The surface this binder covers is a short helical stretch and an adjoining loop, mixing aromatic and polar side chains, on an ArnR1-like winged helix-turn-helix domain-containing protein from Candidatus Bathyarchaeota.

Target sequence: MGKHRSRLKILANILSVVSANDGAKKTQIMYQAYLSYKLLVQYLKDVTEAGLVTCGSENCYKLTTKGKAFLVKFSEYNKSYAGVNKQLNYVEEQRMMLEKMCPTTEITNVEPAALERNINRRTE

The binder is a 68-residue minibinder, and it starts as: SDEGLSPEQRAAKRARMRAVEAVYTPIMDRLIEKIESSTDGADEERLERELQATLAQANAEVNPIRAQ

A model of the two together, with the target as the first chain:
Amino acid sequence: MGKHRSRLKILANILSVVSANDGAKKTQIMYQAYLSYKLLVQYLKDVTEAGLVTCGSENCYKLTTKGKAFLVKFSEYNKSYAGVNKQLNYVEEQRMMLEKMCPTTEITNVEPAALERNINRRTE
Amino acid sequence: SDEGLSPEQRAAKRARMRAVEAVYTPIMDRLIEKIESSTDGADEERLERELQATLAQANAEVNPIRAQ
Repeated sequence: MGKHRSRLKILANILSVVSANDGAKKTQIMYQAYLSYKLLVQYLKDVTEAGLVTCGSENCYKLTTKGKAFLVKFSEYNKSYAGVNKQLNYVEEQRMMLEKMCPTTEITNVEPAALERNINRRTE
Repeated sequence: SDEGLSPEQRAAKRARMRAVEAVYTPIMDRLIEKIESSTDGADEERLERELQATLAQANAEVNPIRAQ
């Protein structure tokens, strides 16, 4: 989950740098997207092969129509992700309020969910 | 972080960051050209280390500005 979202954020950041500079060289992308050269080369290969950018004269990368669409879809995804996190935070606050209303009198109680997680972890 | 900054403060911060980048950009562009034209694996690795060191120097100057 987090690994895939992290990759998408990096890709979107690269495309945003290319868009903001109306074309960008590798150096500009490295600085503005905080990438090492090795990672930059791999990500540029990925976005080029996917048709999100093209490399024109003077090694300048420019967005394709598909690259622009990727940024729009990422923005929509990012909004949805934030909405889900907001709902999760709200649910967590409600759980904490309920726990305060009926505090545990013994620290050693084992929750069924915690036991289930231990069982599941063992089978992986 | 840009939170709490006025539009004018954000623009000034960005301009300061770009000024640092302008010092290092020609150096890094030259290193990248040498890496991409290299036919010697040991030479390429040396150039990549130099490029990474240059980027680290640039980031050491940019990161404090970004954090303001």

Every structure and change in binding described here is a computer prediction, and none is an experimental observation. Each mutant carries one binder mutation and is compared with the parent, the best design up to that point.

What does p.Ile32Tyr, in the binder's first helix, do to binding? The mutant is expected to be a weaker binder. Neither it nor the starting design can be placed reliably on the target, so the comparison is uncertain and no contact explains it. Ile32 stays.

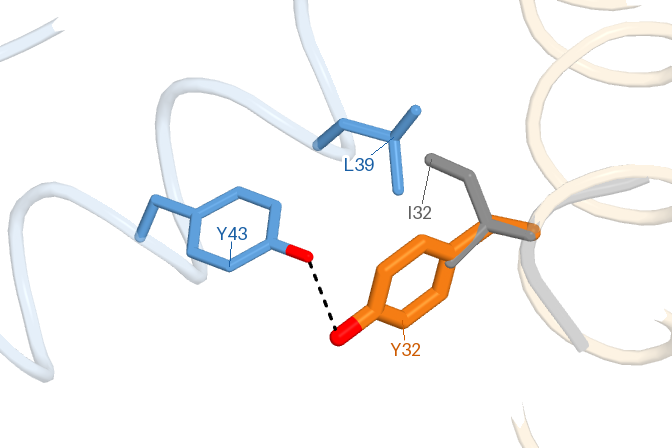
Close-up of p.Ile32Tyr near target Leu39 and Tyr43, with the old binder laid onto the new pose, the old side chain gray, the new one orange and target residues blue. Only one of the repeated predictions is pictured each time, with dashes for its possible hydrogen bonds; the description keeps to bonds found in a majority of the models.

How does the design respond to p.Glu21Arg, earlier in the same helix? A stronger binder is expected, and this mutant becomes the parent. With Glu21 there is no dependable pose, whereas Arg21 rests against the target's Tyr31. Arginine's long side chain can lie along an aromatic ring, which may help settle the binder, though removing the negative charge could also matter.

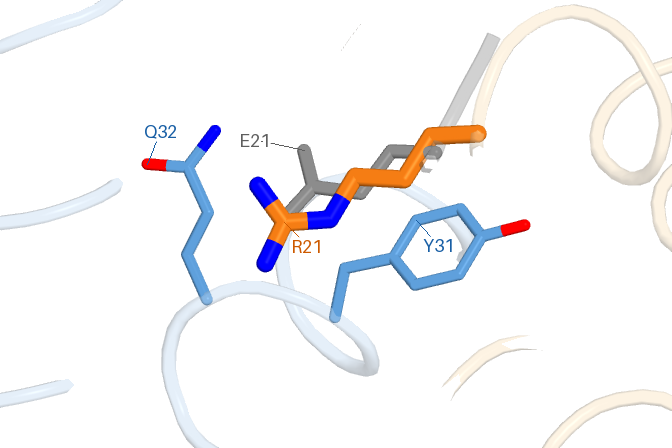
Close-up of p.Glu21Arg with target Tyr31 and Gln32.

What follows from p.Gln52Asp, in the second helix? The mutant is expected to be a stronger binder and is carried forward. Gln52 only grazes the target's Ser36 and Tyr37, while Asp52 sits against Ser36 and hydrogen-bonds to the backbone of Tyr37. A short carboxylate is well suited to accepting a bond from a backbone amide, which probably outweighs the binder's Ile32 losing contact with Tyr37.

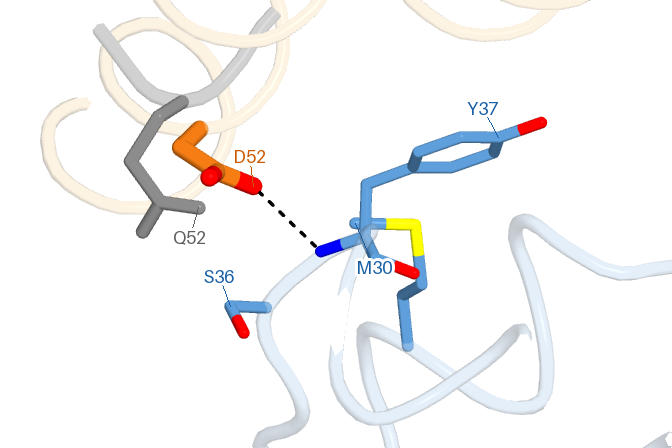
Close-up of p.Gln52Asp with target Met30, Ser36 and Tyr37.

How does p.Tyr24His, in the first helix, compare with this parent? Expected binding is about the same, so Tyr24 stays. Either ring merely brushes the target's Tyr31. The binder's Ala58 picks up a contact with that tyrosine, without evident benefit.

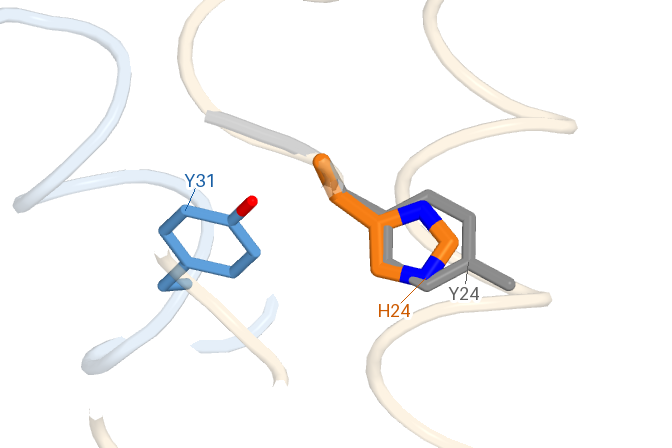
Close-up of p.Tyr24His with target Tyr31.

What is the effect of p.Met28Ile, one helical turn along? This mutant is expected to be a much weaker binder and is dropped. Met28 lies against the target's Thr27, Met30 and Tyr31, and isoleucine keeps Thr27 and Tyr31 but loses Met30. Both side chains are hydrophobic, so the likely difference is shape: isoleucine is shorter and branches close to the backbone.

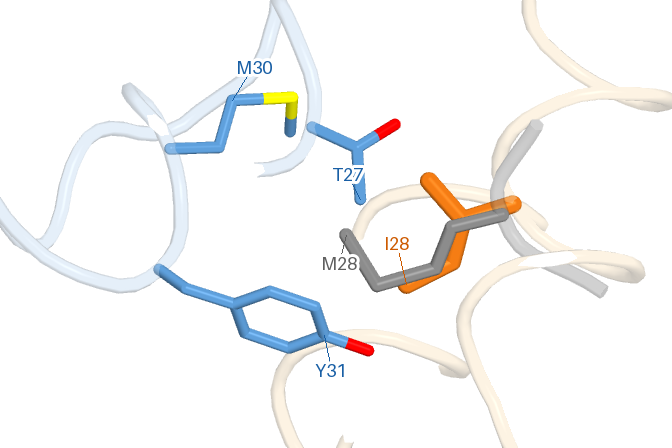
Close-up of p.Met28Ile with target Thr27, Met30 and Tyr31.

And what of p.Met28Tyr at the same position? A much weaker binder is expected here too, and Met28 is retained. Methionine's fit against the target's Thr27, Met30 and Tyr31 gives way to a complex with no reliable pose. Together, the two substitutions suggest a space that suits a slender, flexible chain better than a branched one or a rigid ring.

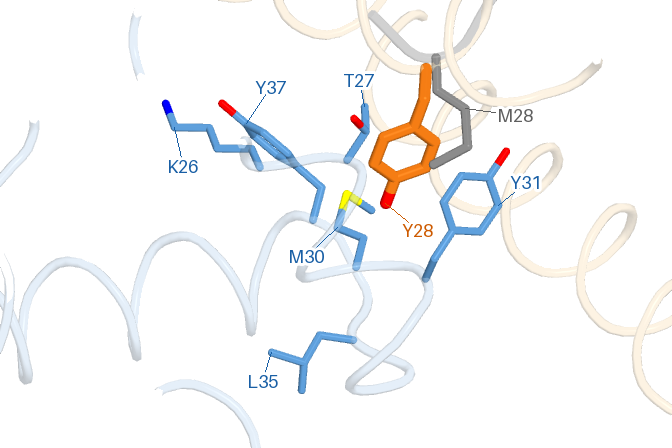
Close-up of p.Met28Tyr, with the mutant laid onto the parent's pose, showing target Lys26, Thr27, Met30, Tyr31, Leu35 and Tyr37.

What happens with p.Tyr24Leu, back in the preceding turn? The mutant is expected to bind about as well as the parent, which stays. The faint contact with the target's Tyr31 disappears. Elsewhere, the binder's Ile32 meets target Tyr37 and its Leu55 meets target Tyr34, while its Arg66 loses a hydrogen bond to Tyr34. These shifts may simply offset one another.

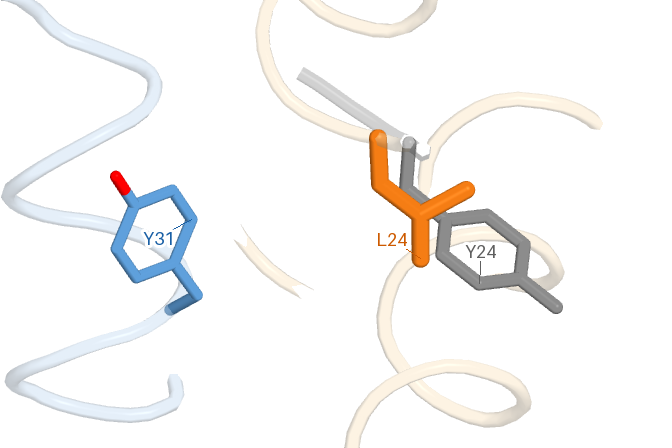
Close-up of p.Tyr24Leu with target Tyr31.

How does p.Glu48Gln, in the second helix, fare? No real change in binding is expected, and Glu48 is kept. Glutamate and glutamine are nearly the same shape and both lean on the target's Tyr37, so this contact apparently does not depend on charge.

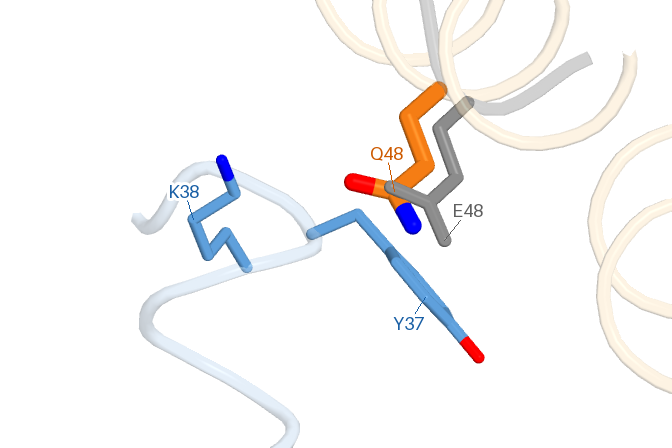
Close-up of p.Glu48Gln with target Tyr37 and Lys38.

What comes of shortening a first-helix side chain with p.Tyr24Ala? Expected binding is again level with the parent's, and the mutation is left behind. Alanine, like tyrosine, just skims the target's Tyr31. The binder's Leu55 gains contact with target Tyr34 as Arg66 gives up its hydrogen bond there. Since histidine, leucine and alanine all serve, position 24 seems to contribute little.

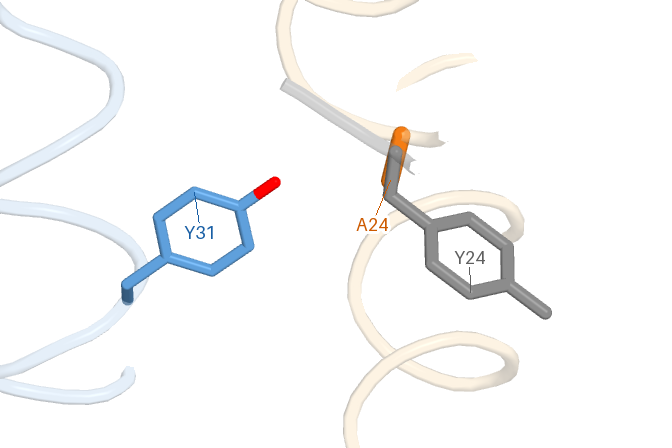
Close-up of p.Tyr24Ala with target Tyr31.

What does the charge reversal p.Arg66Glu do near the end of the second helix? The mutant is expected to be neither a stronger nor a weaker binder, so Arg66 remains. Both residues hydrogen-bond to the target's Tyr34. A tyrosine hydroxyl can donate or accept such a bond, which may be why either charge is tolerated.

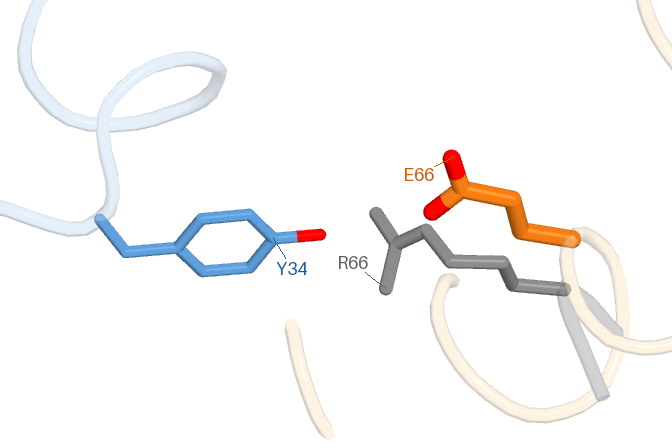
Close-up of p.Arg66Glu with target Tyr34.

Where does p.Leu51Met, also in the second helix, leave the design? It is expected to be a weaker binder, and Leu51 stays. Both side chains press against the target's Met30 and Tyr37, so the contacts alone do not explain the drop. Leucine may fill this spot more snugly, or have less flexibility to give up on binding.

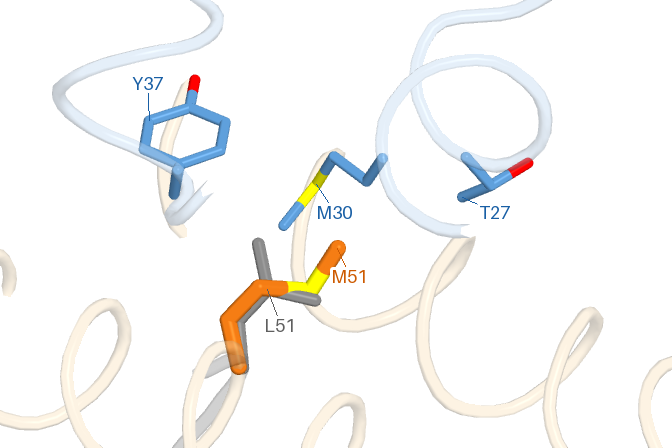
Close-up of p.Leu51Met with target Thr27, Met30 and Tyr37.

What about p.Glu36Arg, a charge reversal in the first helix? A weaker binder is expected, and the parent stands. Glu36 forms a salt bridge with the target's Lys26, whereas arginine loses it and makes only glancing contact with the target's Asn59. Giving up that pairing of opposite charges is the likely cost.

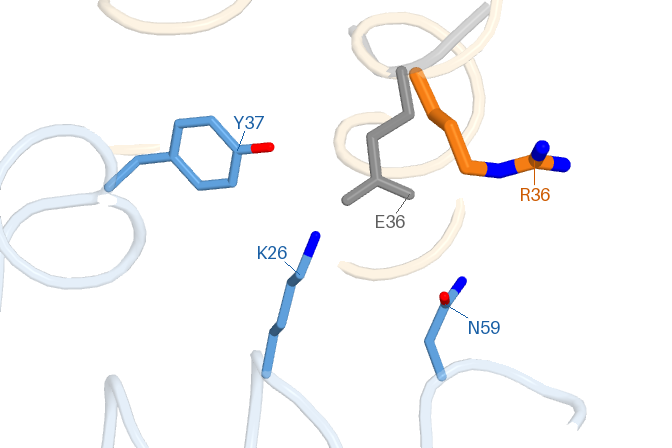
Close-up of p.Glu36Arg with target Lys26, Tyr37 and Asn59.

How does p.Arg21Leu compare, at a position already changed once? Binding is expected to be essentially unchanged, so Arg21 is kept. Leucine still rests on the target's Tyr31 but lacks the backbone hydrogen bond made with arginine here. The binder's Thr25 also loses its hydrogen bonds to Tyr31, and Met28 leaves target Thr27, while Leu55 gains contact with target Tyr34 and Arg66 bonds to Tyr31. A positive charge therefore seems dispensable at position 21, where covering the ring may be enough.

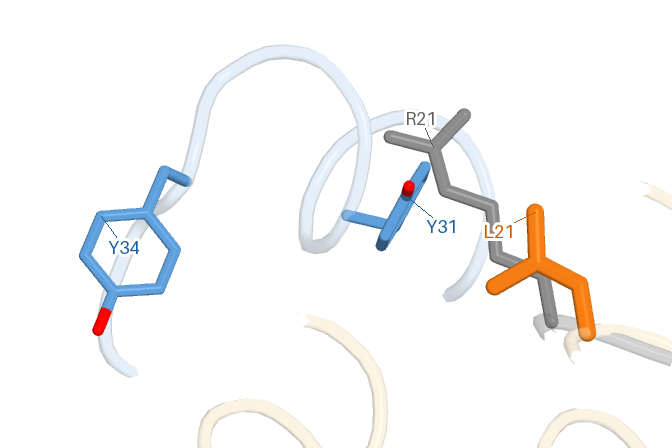
Close-up of p.Arg21Leu with target Tyr31 and Tyr34.

What results from p.Thr25Tyr, in the first helix? This mutant is expected to be a stronger binder and takes over as parent. Thr25 hydrogen-bonds to the target's Tyr31, but Tyr25 spreads across target Thr27, Gln28 and Tyr31 and hydrogen-bonds to Gln32. The binder's Ile32 also reaches Thr27 and its Ala58 reaches Tyr31, although Arg21 loses its backbone bond to Tyr31. Broad coverage of the target helix appears to be worth more than the bonds surrendered.

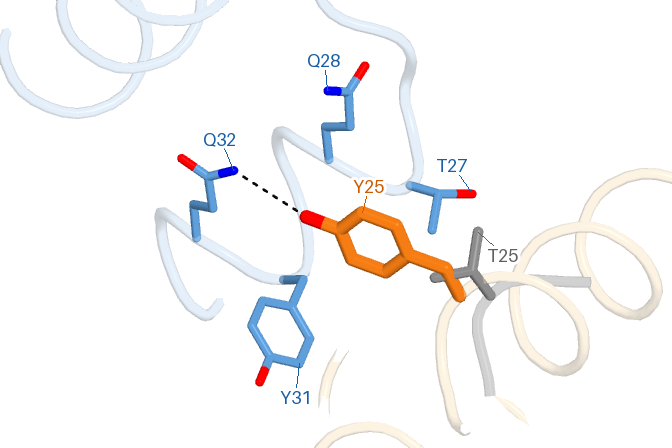
Close-up of p.Thr25Tyr with target Thr27, Gln28, Tyr31 and Gln32.

What is the consequence of p.Asn63Asp, in the second helix? The mutant is expected to be a much weaker binder and is set aside. Neither residue touches the target consistently, so contacts offer no explanation. The added negative charge might disturb the binder's own helix or its approach to the target, but that is conjecture.

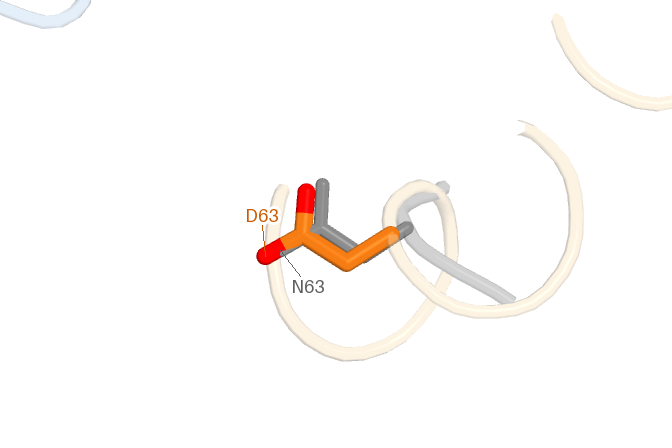
Close-up of p.Asn63Asp, with no target residue near enough to be drawn.

How does the design take p.Ala58Leu, in the same helix? Expected binding hardly moves, and Ala58 stays. Both residues sit against the target's Tyr31, and the binder's Arg66 gains a hydrogen bond to that ring. There seems to be room for the larger side chain but no reward for it.

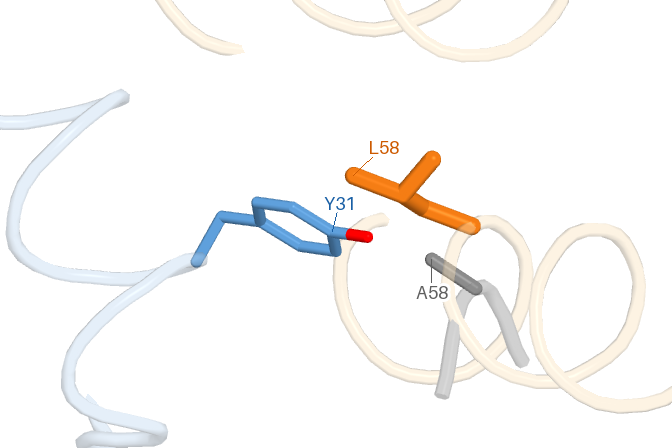
Close-up of p.Ala58Leu with target Tyr31.

What does p.Glu36Tyr bring to the first helix? A much weaker binder is expected, so Glu36 remains. The salt bridge to the target's Lys26 is gone, and the mutant can no longer be positioned with confidence. Arginine and tyrosine both remove the negative charge, which supports the inference that this ion pair helps anchor the binder.

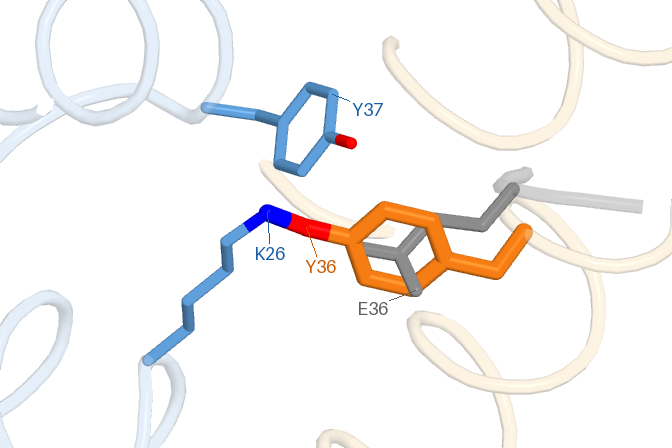
Close-up of p.Glu36Tyr with target Lys26 and Tyr37.

What happens with p.Asn59His, in the binder's second helix? The mutant is expected to be a stronger binder and is adopted. The binder's Asn59 lies against target Tyr34 alone, while His59 lies against both Tyr31 and Tyr34 and hydrogen-bonds to the backbone of Tyr31. The binder's Val62 now meets Tyr31, and its Asn63 both touches and hydrogen-bonds to Tyr34. Histidine probably suits this spot because it combines a flat ring with hydrogen-bonding nitrogens.

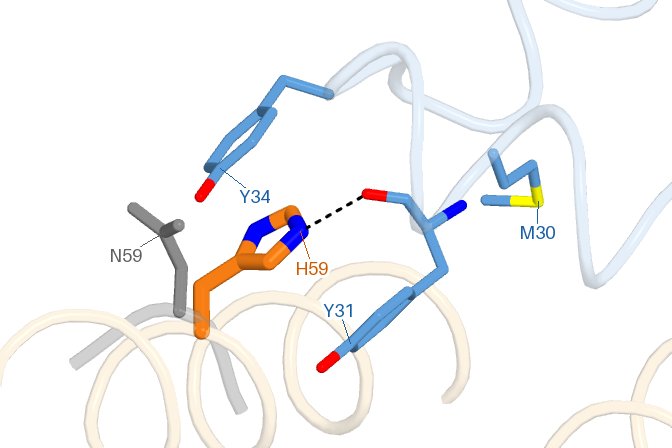
Close-up of p.Asn59His with target Met30, Tyr31 and Tyr34.

The best design overall carries p.Glu21Arg + p.Thr25Tyr + p.Gln52Asp + p.Asn59His. It is expected to be a much stronger binder than the starting design, and its interface is modelled with confidence.

Its sequence is: SDEGLSPEQRAAKRARMRAVRAVYYPIMDRLIEKIESSTDGADEERLERELDATLAQAHAEVNPIRAQ

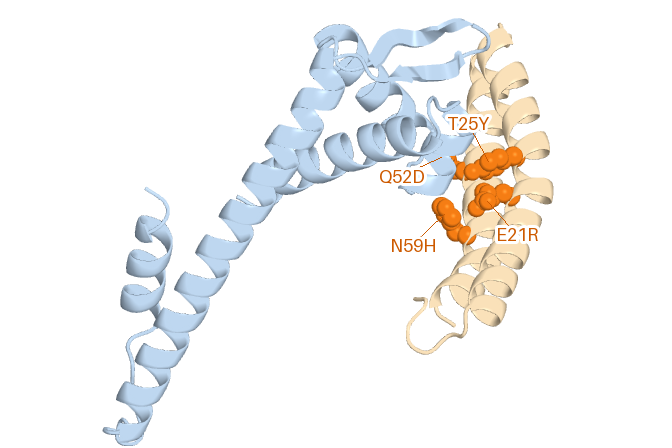
The whole final complex, with the target pale blue, the binder pale orange and the side chains that differ from the start shown as orange spheres.

The predictions favor a binder that surrounds the target's Tyr31 and engages the neighboring Thr27, Met30, Tyr34 and Tyr37. In the first helix, that means a side chain able to cover Tyr31 at position 21, where arginine and leucine both serve, a broad aromatic residue at 25, flexible methionine at 28, and glutamate at 36 to pair with target Lys26. In the second helix, they favor leucine at 51 against target Met30 and Tyr37, aspartate at 52 to bond with the backbone of Tyr37, and histidine at 59 to contact both Tyr31 and Tyr34 of the target.

Binder positions 24, 48, 58 and 66 tolerate the substitutions tried, with no predicted gain. The changes to avoid, on these predictions, are a branched or aromatic replacement for Met28, loss of the acid at 36, methionine at 51, aspartate at 63 and, less certainly, tyrosine at 32.